The target is the PadR N-terminal domain-containing transcription regulator from a Thermoplasmata archaeon.

Target sequence: MTIEDYLEVMETKMRGGIFSLVVLYMVNSAKEPIHGYAITKGLMEGTGGRLYIQAGTIYPILKNLINHGLIEFEMVKSHEGPPMKVYRTTKDGREALGEGMHMLVDLFQGVGMTVGKDWPELEVRS

Starting minibinder: SRRRRRGLSVEEREEALFDELMSRARRVLRRAKAEGNTDEDSLLRAFQEDTRDVYEDVKEDEDLRDDYGLIQYTTFFNALFEVFSS

Modelled complex:
């Protein structure tokens, strides 16, 4: 296993909970119920590819969020294609999102306190 | 029995569907790229027509039929990024 192979495995492990929160956020922030593909497309375009959630990843995330009652869906008819799910958050989902974001912030604050000045700076460049 | 012969879990059938749709999307999009076609809407329509038979089969799968649209569109956009990114 090369260093690159190991880093890919590590990245996959780091993404699990974070992507669930990001998907939950995207569903919650949408002005209207949102298609699953719009989440993937919106993240890719909005982050310049930094957050790219493949089809094989977003589908299980959405099923898991439904199974835990954090989002719900309805089927909508498509003019020329198969009917599709649109998603919205539930009351539990909005509460979980708020709690989850605090947990994420606390985690990264703890990492920052441990790493200190060695923590890579995320500099916004204009 | 017949149920045992179908033997695949929902998860295995999902994976097979993702693989099939991704394979088809790559083929359609690579051909379009070679022909200079970059119109996303026409590419999506070509992919949907190419996969009509897949949808007709999946309609009979109670576990997958309601998610086919999601899987179709997300594999299309994944393949679009893969084939047209530099």
């Amino acid at each position: 296993m090369t260093i690159e192979d190991y880093l890919e495995v590590m990245e996959t492990k780091m993404r699990g909970g974070i992507f669930s929160l990001v998907v939950l956020y995207m569903v919650n922030s949408a002005k209207e119920p949102i298609h699953g593909y719009a989440i993937t497309k919106g993240l890719m375009e909005g982050t310049g590819g930094r957050l790219y959630i493949q089809a094989g990843t977003i589908y299980p995330i959405l099923k898991n969020l439904i199974n835990h009652g954090l989002i719900e869906f309805e089927m909508v008819k498509s003019h020329e294609g198969p009917p599709m799910k649109v998603y919205r958050t539930t009351k539990d989902g909005r509460e979980a999102l708020g709690e989850g974001m605090h947990m994420l912030v606390d985690l990264f604050q703890g990492v920052g306190m441990t790493v200190g000045k060695d923590w890579p700076e995320l500099e916004v460049r204009s | 029995s017949r149920r045992r012969r179908r033997g695949l879990s929902v998860e295995e059938r999902e994976e097979a569907l993702f693989d099939e749709l991704m394979s088809r999307a790559r083929r359609v999009l690579r051909r379009a790229k070679a022909e200079g076609n970059t119109d996303e809407d026409s590419l999506l329509r070509a992919f949907q027509e190419d996969t009509r038979d897949v949808y007709e089969d999946v309609k009979e799968d109670e576990d997958l039929r309601d998610d086919y649209g999601l899987i179709q569109y997300t594999t299309f956009f994944n393949a679009l990024f893969e084939v047209f990114s530099s």

All structures and binding outcomes here were computed, and none was measured.

## N78D

With the swap N78D in the binder's third helix, the predicted strength of binding grew. Like the asparagine, the aspartate hydrogen-bonded to the target's Y52 and the backbone of A55 and lay against Q54, while its other packing shifted from Y52 to A55. A carboxylate of nearly the same shape may simply accept hydrogen bonds better here. This variant became the incumbent, the best design so far and the base for further swaps.

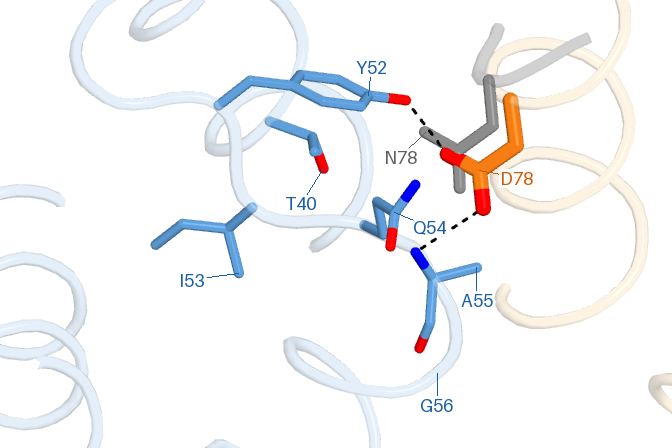
N78D with target residues including Y52, Q54 and A55, showing the old side chain in gray, the new in orange and the target's residues in blue. The close-ups each come from a single predicted structure, whose polar contacts are dashed; the text counts only contacts that most of the models share.

## R45Q

The R45Q variant, changed in the second helix, was predicted to bind far less strongly than the incumbent. R45 had made no consistent contact with the target, yet the variant could not be docked with confidence. The contacts offer no explanation, and the arginine stayed.

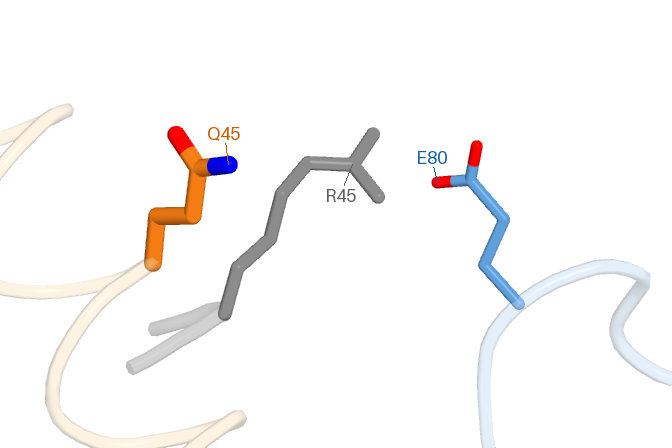
R45Q, laid onto the earlier design's pose, with the target's E80.

## L70H

Variant L70H behaved in the model as a poorer binder. The leucine, in the third helix, had rested on the target's G36, and the histidine touched both G36 and Y59. But the pose shifted: binder E14 stopped packing on Y59, D66 left the target's M75, and D78 lost its hydrogen bond to the A55 backbone. A flat, polar ring probably fitted less well than leucine, which was kept.

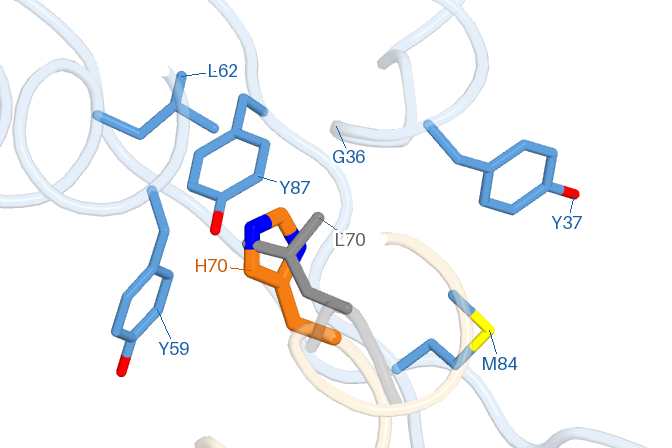
L70H with target residues including G36, Y59 and L62.

## I71V

Relative to the incumbent, I71V left the predicted interaction about as strong. Both side chains packed against the target's Y59 from the third helix, although binder F18 lost touch with the target's G56 in the variant. This spot seemed to tolerate a slightly smaller hydrophobic residue. With nothing gained, I71 remained.

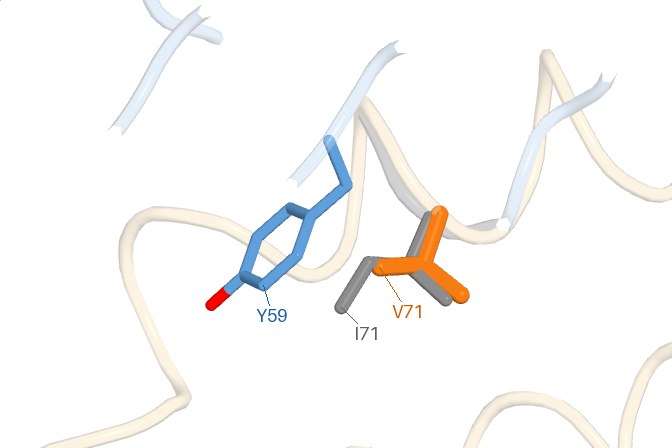
I71V with the target's Y59.

## D66V

D66V was computed to be highly unfavorable for binding. The aspartate had lain against M75 on a target strand, and with valine there was no reliable pose. A hydrophobic residue might seem a natural partner for methionine, but valine removes a charge and is less suited to the start of a helix, where D66 sat. Either could have mattered, and the swap was dropped.

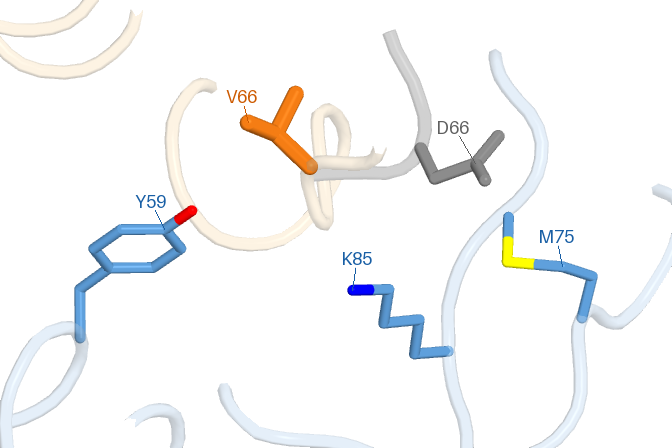
D66V with the target's Y59, M75 and K85.

## L64R

For the L64R variant, predicted binding strength fell sharply. The leucine, in the loop before the third helix, had only grazed the target's Y59, and the arginine found no lasting contact. So slight a change at the interface hardly explains the loss, but leucine may have helped hold the binder's own loop in place. It was retained.

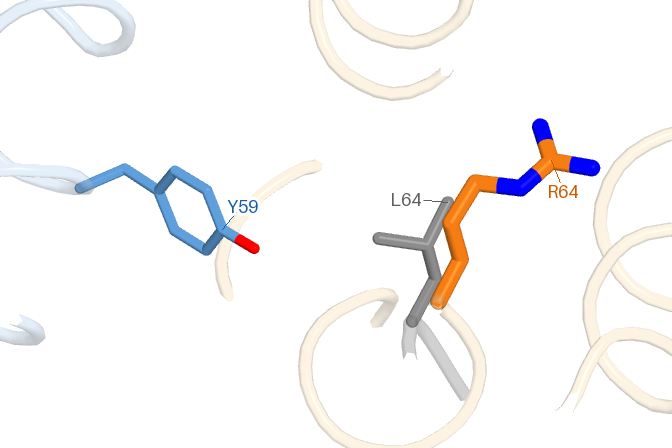
L64R with the target's Y59.

## G69F and D78T

The variant carrying G69F and D78T, both in the third helix, was expected to bind much less strongly than the incumbent. G69 had just brushed the target's P82, P83 and M84, while D78 had hydrogen-bonded to Y52 and A55. No trustworthy pose emerged. Phenylalanine could have crowded the target, and threonine lacks aspartate's charge and reach, but the two effects could not be separated. Neither swap was kept.

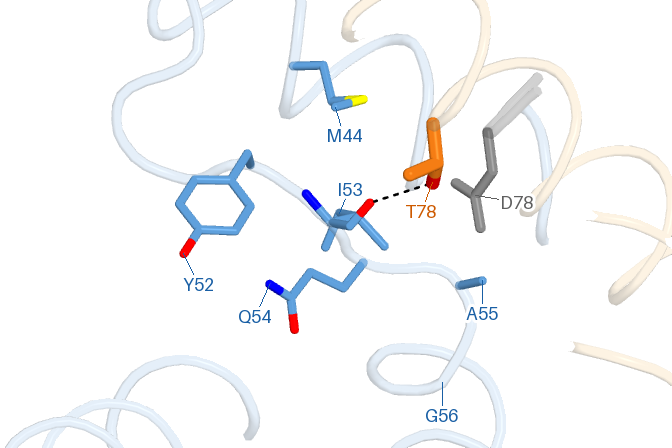
D78T with target residues including Y52, Q54 and A55.

## D78E

Variant D78E behaved as a badly compromised binder in the prediction. Glutamate preserved the charge and added just one methylene, yet the model could no longer settle on a pose. Since asparagine and aspartate had both fitted, the hydrogen bonds to the target's Y52 and A55 probably depended on a side chain of their length. D78 stayed.

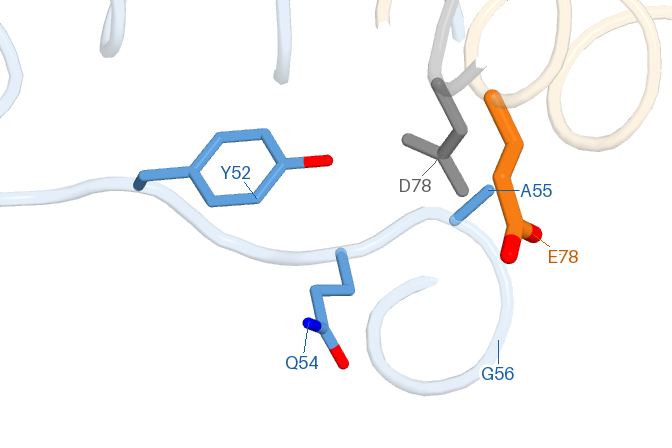
D78E with the target's Y52, Q54, A55 and G56.

## L64A

Compared with the incumbent, L64A made the modelled interaction far weaker. Trimming this loop residue, which had scarcely met the target's Y59, left the binder's placement uncertain. A small residue had now fared as poorly as a long, charged one, suggesting that leucine's hydrophobic bulk supported the binder's own shape. The incumbent stood.

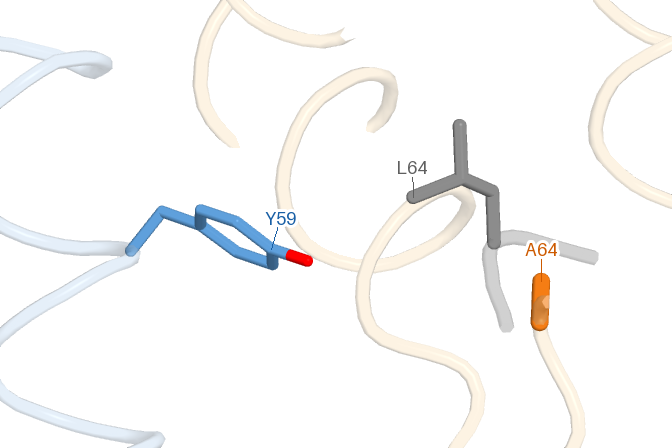
L64A, laid onto the earlier design's pose, with the target's Y59.

## G69I

G69I was unfavorable for predicted binding. Where glycine had only skimmed the target, isoleucine packed against P82 and M84, but the neighboring binder residue Y68 lost its own contact with P82. The added bulk may have nudged this target loop away, so that filling the space cost more than it gave. Glycine was kept.

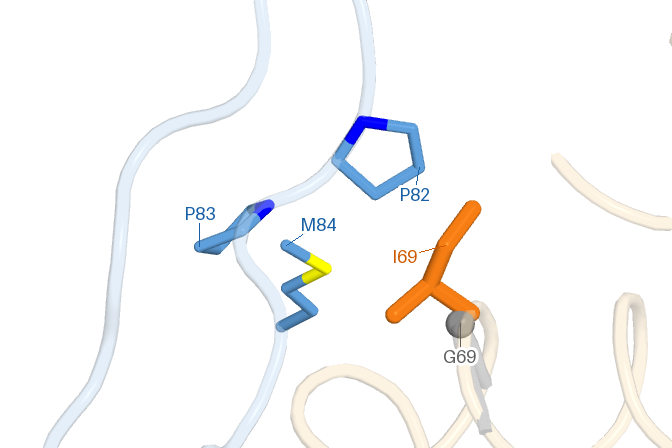
G69I with the target's P82, P83 and M84.

## E14M and R45F

With E14M in the first helix and R45F in the second, the computed strength of binding dropped steeply. E14 had packed on the target's Y59, hydrogen-bonded to it and formed a salt bridge with K63, a polar role methionine cannot fill. The variant had no dependable pose. However, replacing R45 with glutamine had been very costly by itself, so the loss could not be pinned on E14M. Both swaps were discarded.

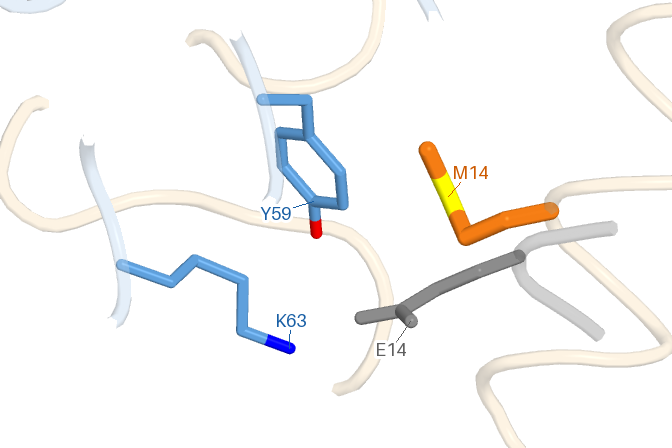
E14M, laid onto the earlier design's pose, with the target's Y59 and K63.

## Y73R

The Y73R variant was predicted to bind far more strongly than the incumbent. From the third helix, arginine packed against the target's Y37 and M84, just as tyrosine had. Elsewhere, binder F77 gained contact with the target's T40, and D78 stopped packing on A55. These small changes do not account for so large a gain, though a flexible, positively charged side chain may suit the aromatic ring of Y37. This variant became the incumbent.

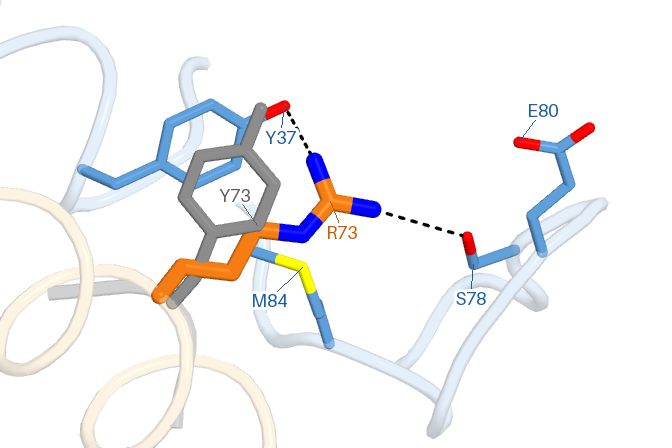
Y73R with the target's Y37, S78, E80 and M84.

## Y68H

Variant Y68H was modelled as a weaker binder. Histidine kept the tyrosine's contact with the target's P82, and its third-helix neighbor D67 even gained a hydrogen bond to the target's Y59. The contacts therefore do not explain the decline. Proline often stacks well on tyrosine, and the smaller, more polar ring may have been a poorer partner. Y68 remained.

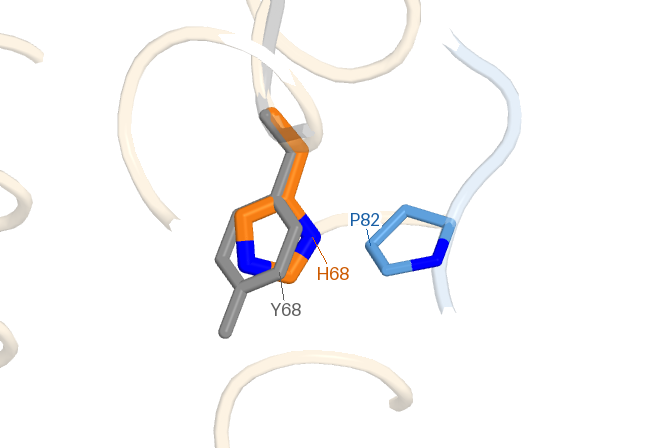
Y68H with the target's P82.

## G69M and D78F

Relative to the incumbent, G69M with D78F made the predicted interaction much weaker. No convincing pose was found. Methionine added bulk beside the target's P82 to M84, and the phenylalanine side chain could not reproduce aspartate's hydrogen bonds to Y52 and A55. Single swaps at both positions had already hurt, so either or both could have been responsible. Neither was carried forward.

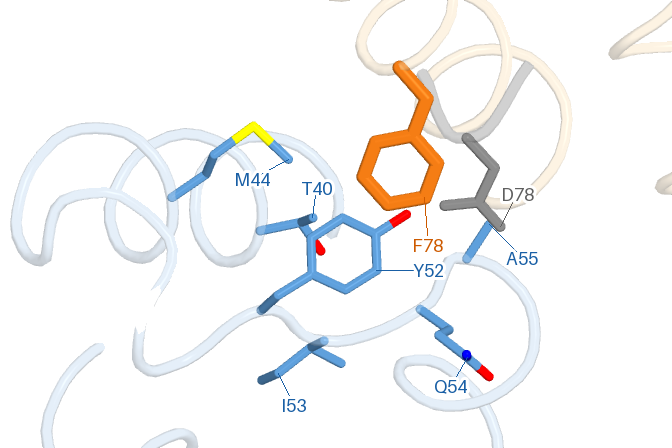
D78F with target residues including M44, Y52, Q54 and A55.

## R4E and F77L

Together, R4E and F77L were computed to favor binding. Position 4, in the binder's arginine-rich N-terminal tail, had no stable target contact before or after. In the third helix, F77 had spread across the target's T40, K41, M44 and Y52, whereas leucine touched only T40, and binder R73 also let go of the target's M84. Less contact does not explain a gain. Leucine may have fitted with less strain, or the tail's reduced positive charge may have helped, but neither swap was tested alone. Both entered the new incumbent.

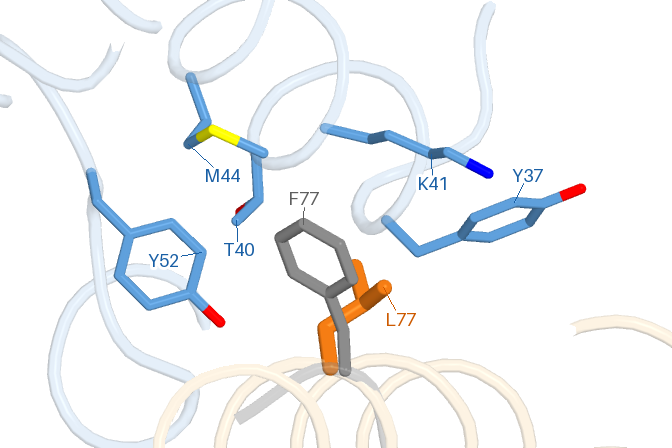
F77L with the target's Y37, T40, K41, M44 and Y52.

## T74L and F81I

With T74L and F81I, both in the third helix, the predicted strength of binding held about steady. Leucine kept threonine's contacts with the target's Y37 and A55 and also reached I58, while isoleucine took over phenylalanine's packing on M44 and Y52. Binder D67 gained a hydrogen bond to the target's Y59, but binder F18 and L70 lost contact with G56 and L62, respectively. Gains and losses may have cancelled, and the incumbent was unchanged.

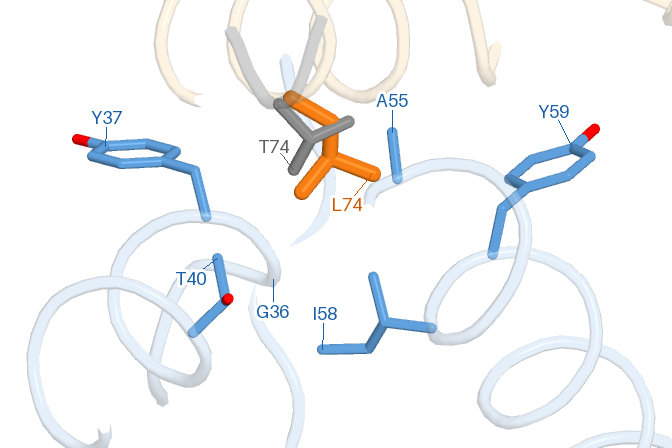
T74L with target residues including Y37, A55 and I58.

## What the predictions favor

The best design overall carried R4E, Y73R, F77L and N78D. It had a confidently modelled interface and was predicted to bind far better than the starting design.

Final sequence: SRRERRGLSVEEREEALFDELMSRARRVLRRAKAEGNTDEDSLLRAFQEDTRDVYEDVKEDEDLRDDYGLIQRTTFLDALFEVFSS

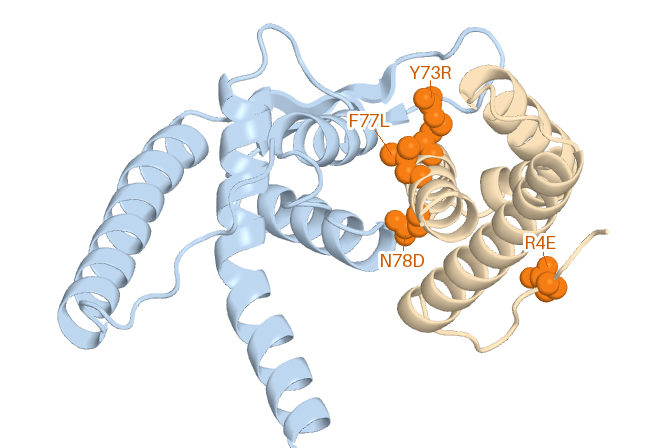
The final complex, with the target in pale blue, the binder in pale orange and the side chains that differ from the start as orange spheres.

The binder's third helix carried most of the interface. Along it, the predictions favor a short hydrogen-bond acceptor at 78, preferably aspartate, facing the target's Y52 and A55 backbone, and arginine at 73 against Y37. They favor leucine at 70 by the target's G36, Y59 and L62, and a small hydrophobic residue such as isoleucine or valine at 71 on Y59. Near the target's P82 they prefer tyrosine at 68 and glycine at 69, and beside M75, aspartate at 66.

Other positions on that helix looked more accommodating, though they were only tested in pairs. Leucine served at 77 against the target's T40. Threonine or leucine fitted at 74 against Y37 and A55, and phenylalanine or isoleucine at 81 against M44 and Y52.

Around this core, binder F18 covered the target's A55, G56 and Y59, and binder E14, E40 and D67 formed salt bridges with the target's K63, K41 and K85, respectively. None of these binder residues was tested alone.

The predictions argue against a longer side chain at 78, bulk at 69, histidine at 68 or 70, and valine at 66. They also favor leaving the binder's R45 and L64 in place, since every variant that changed either fared much worse even though these residues made little or no contact with the target.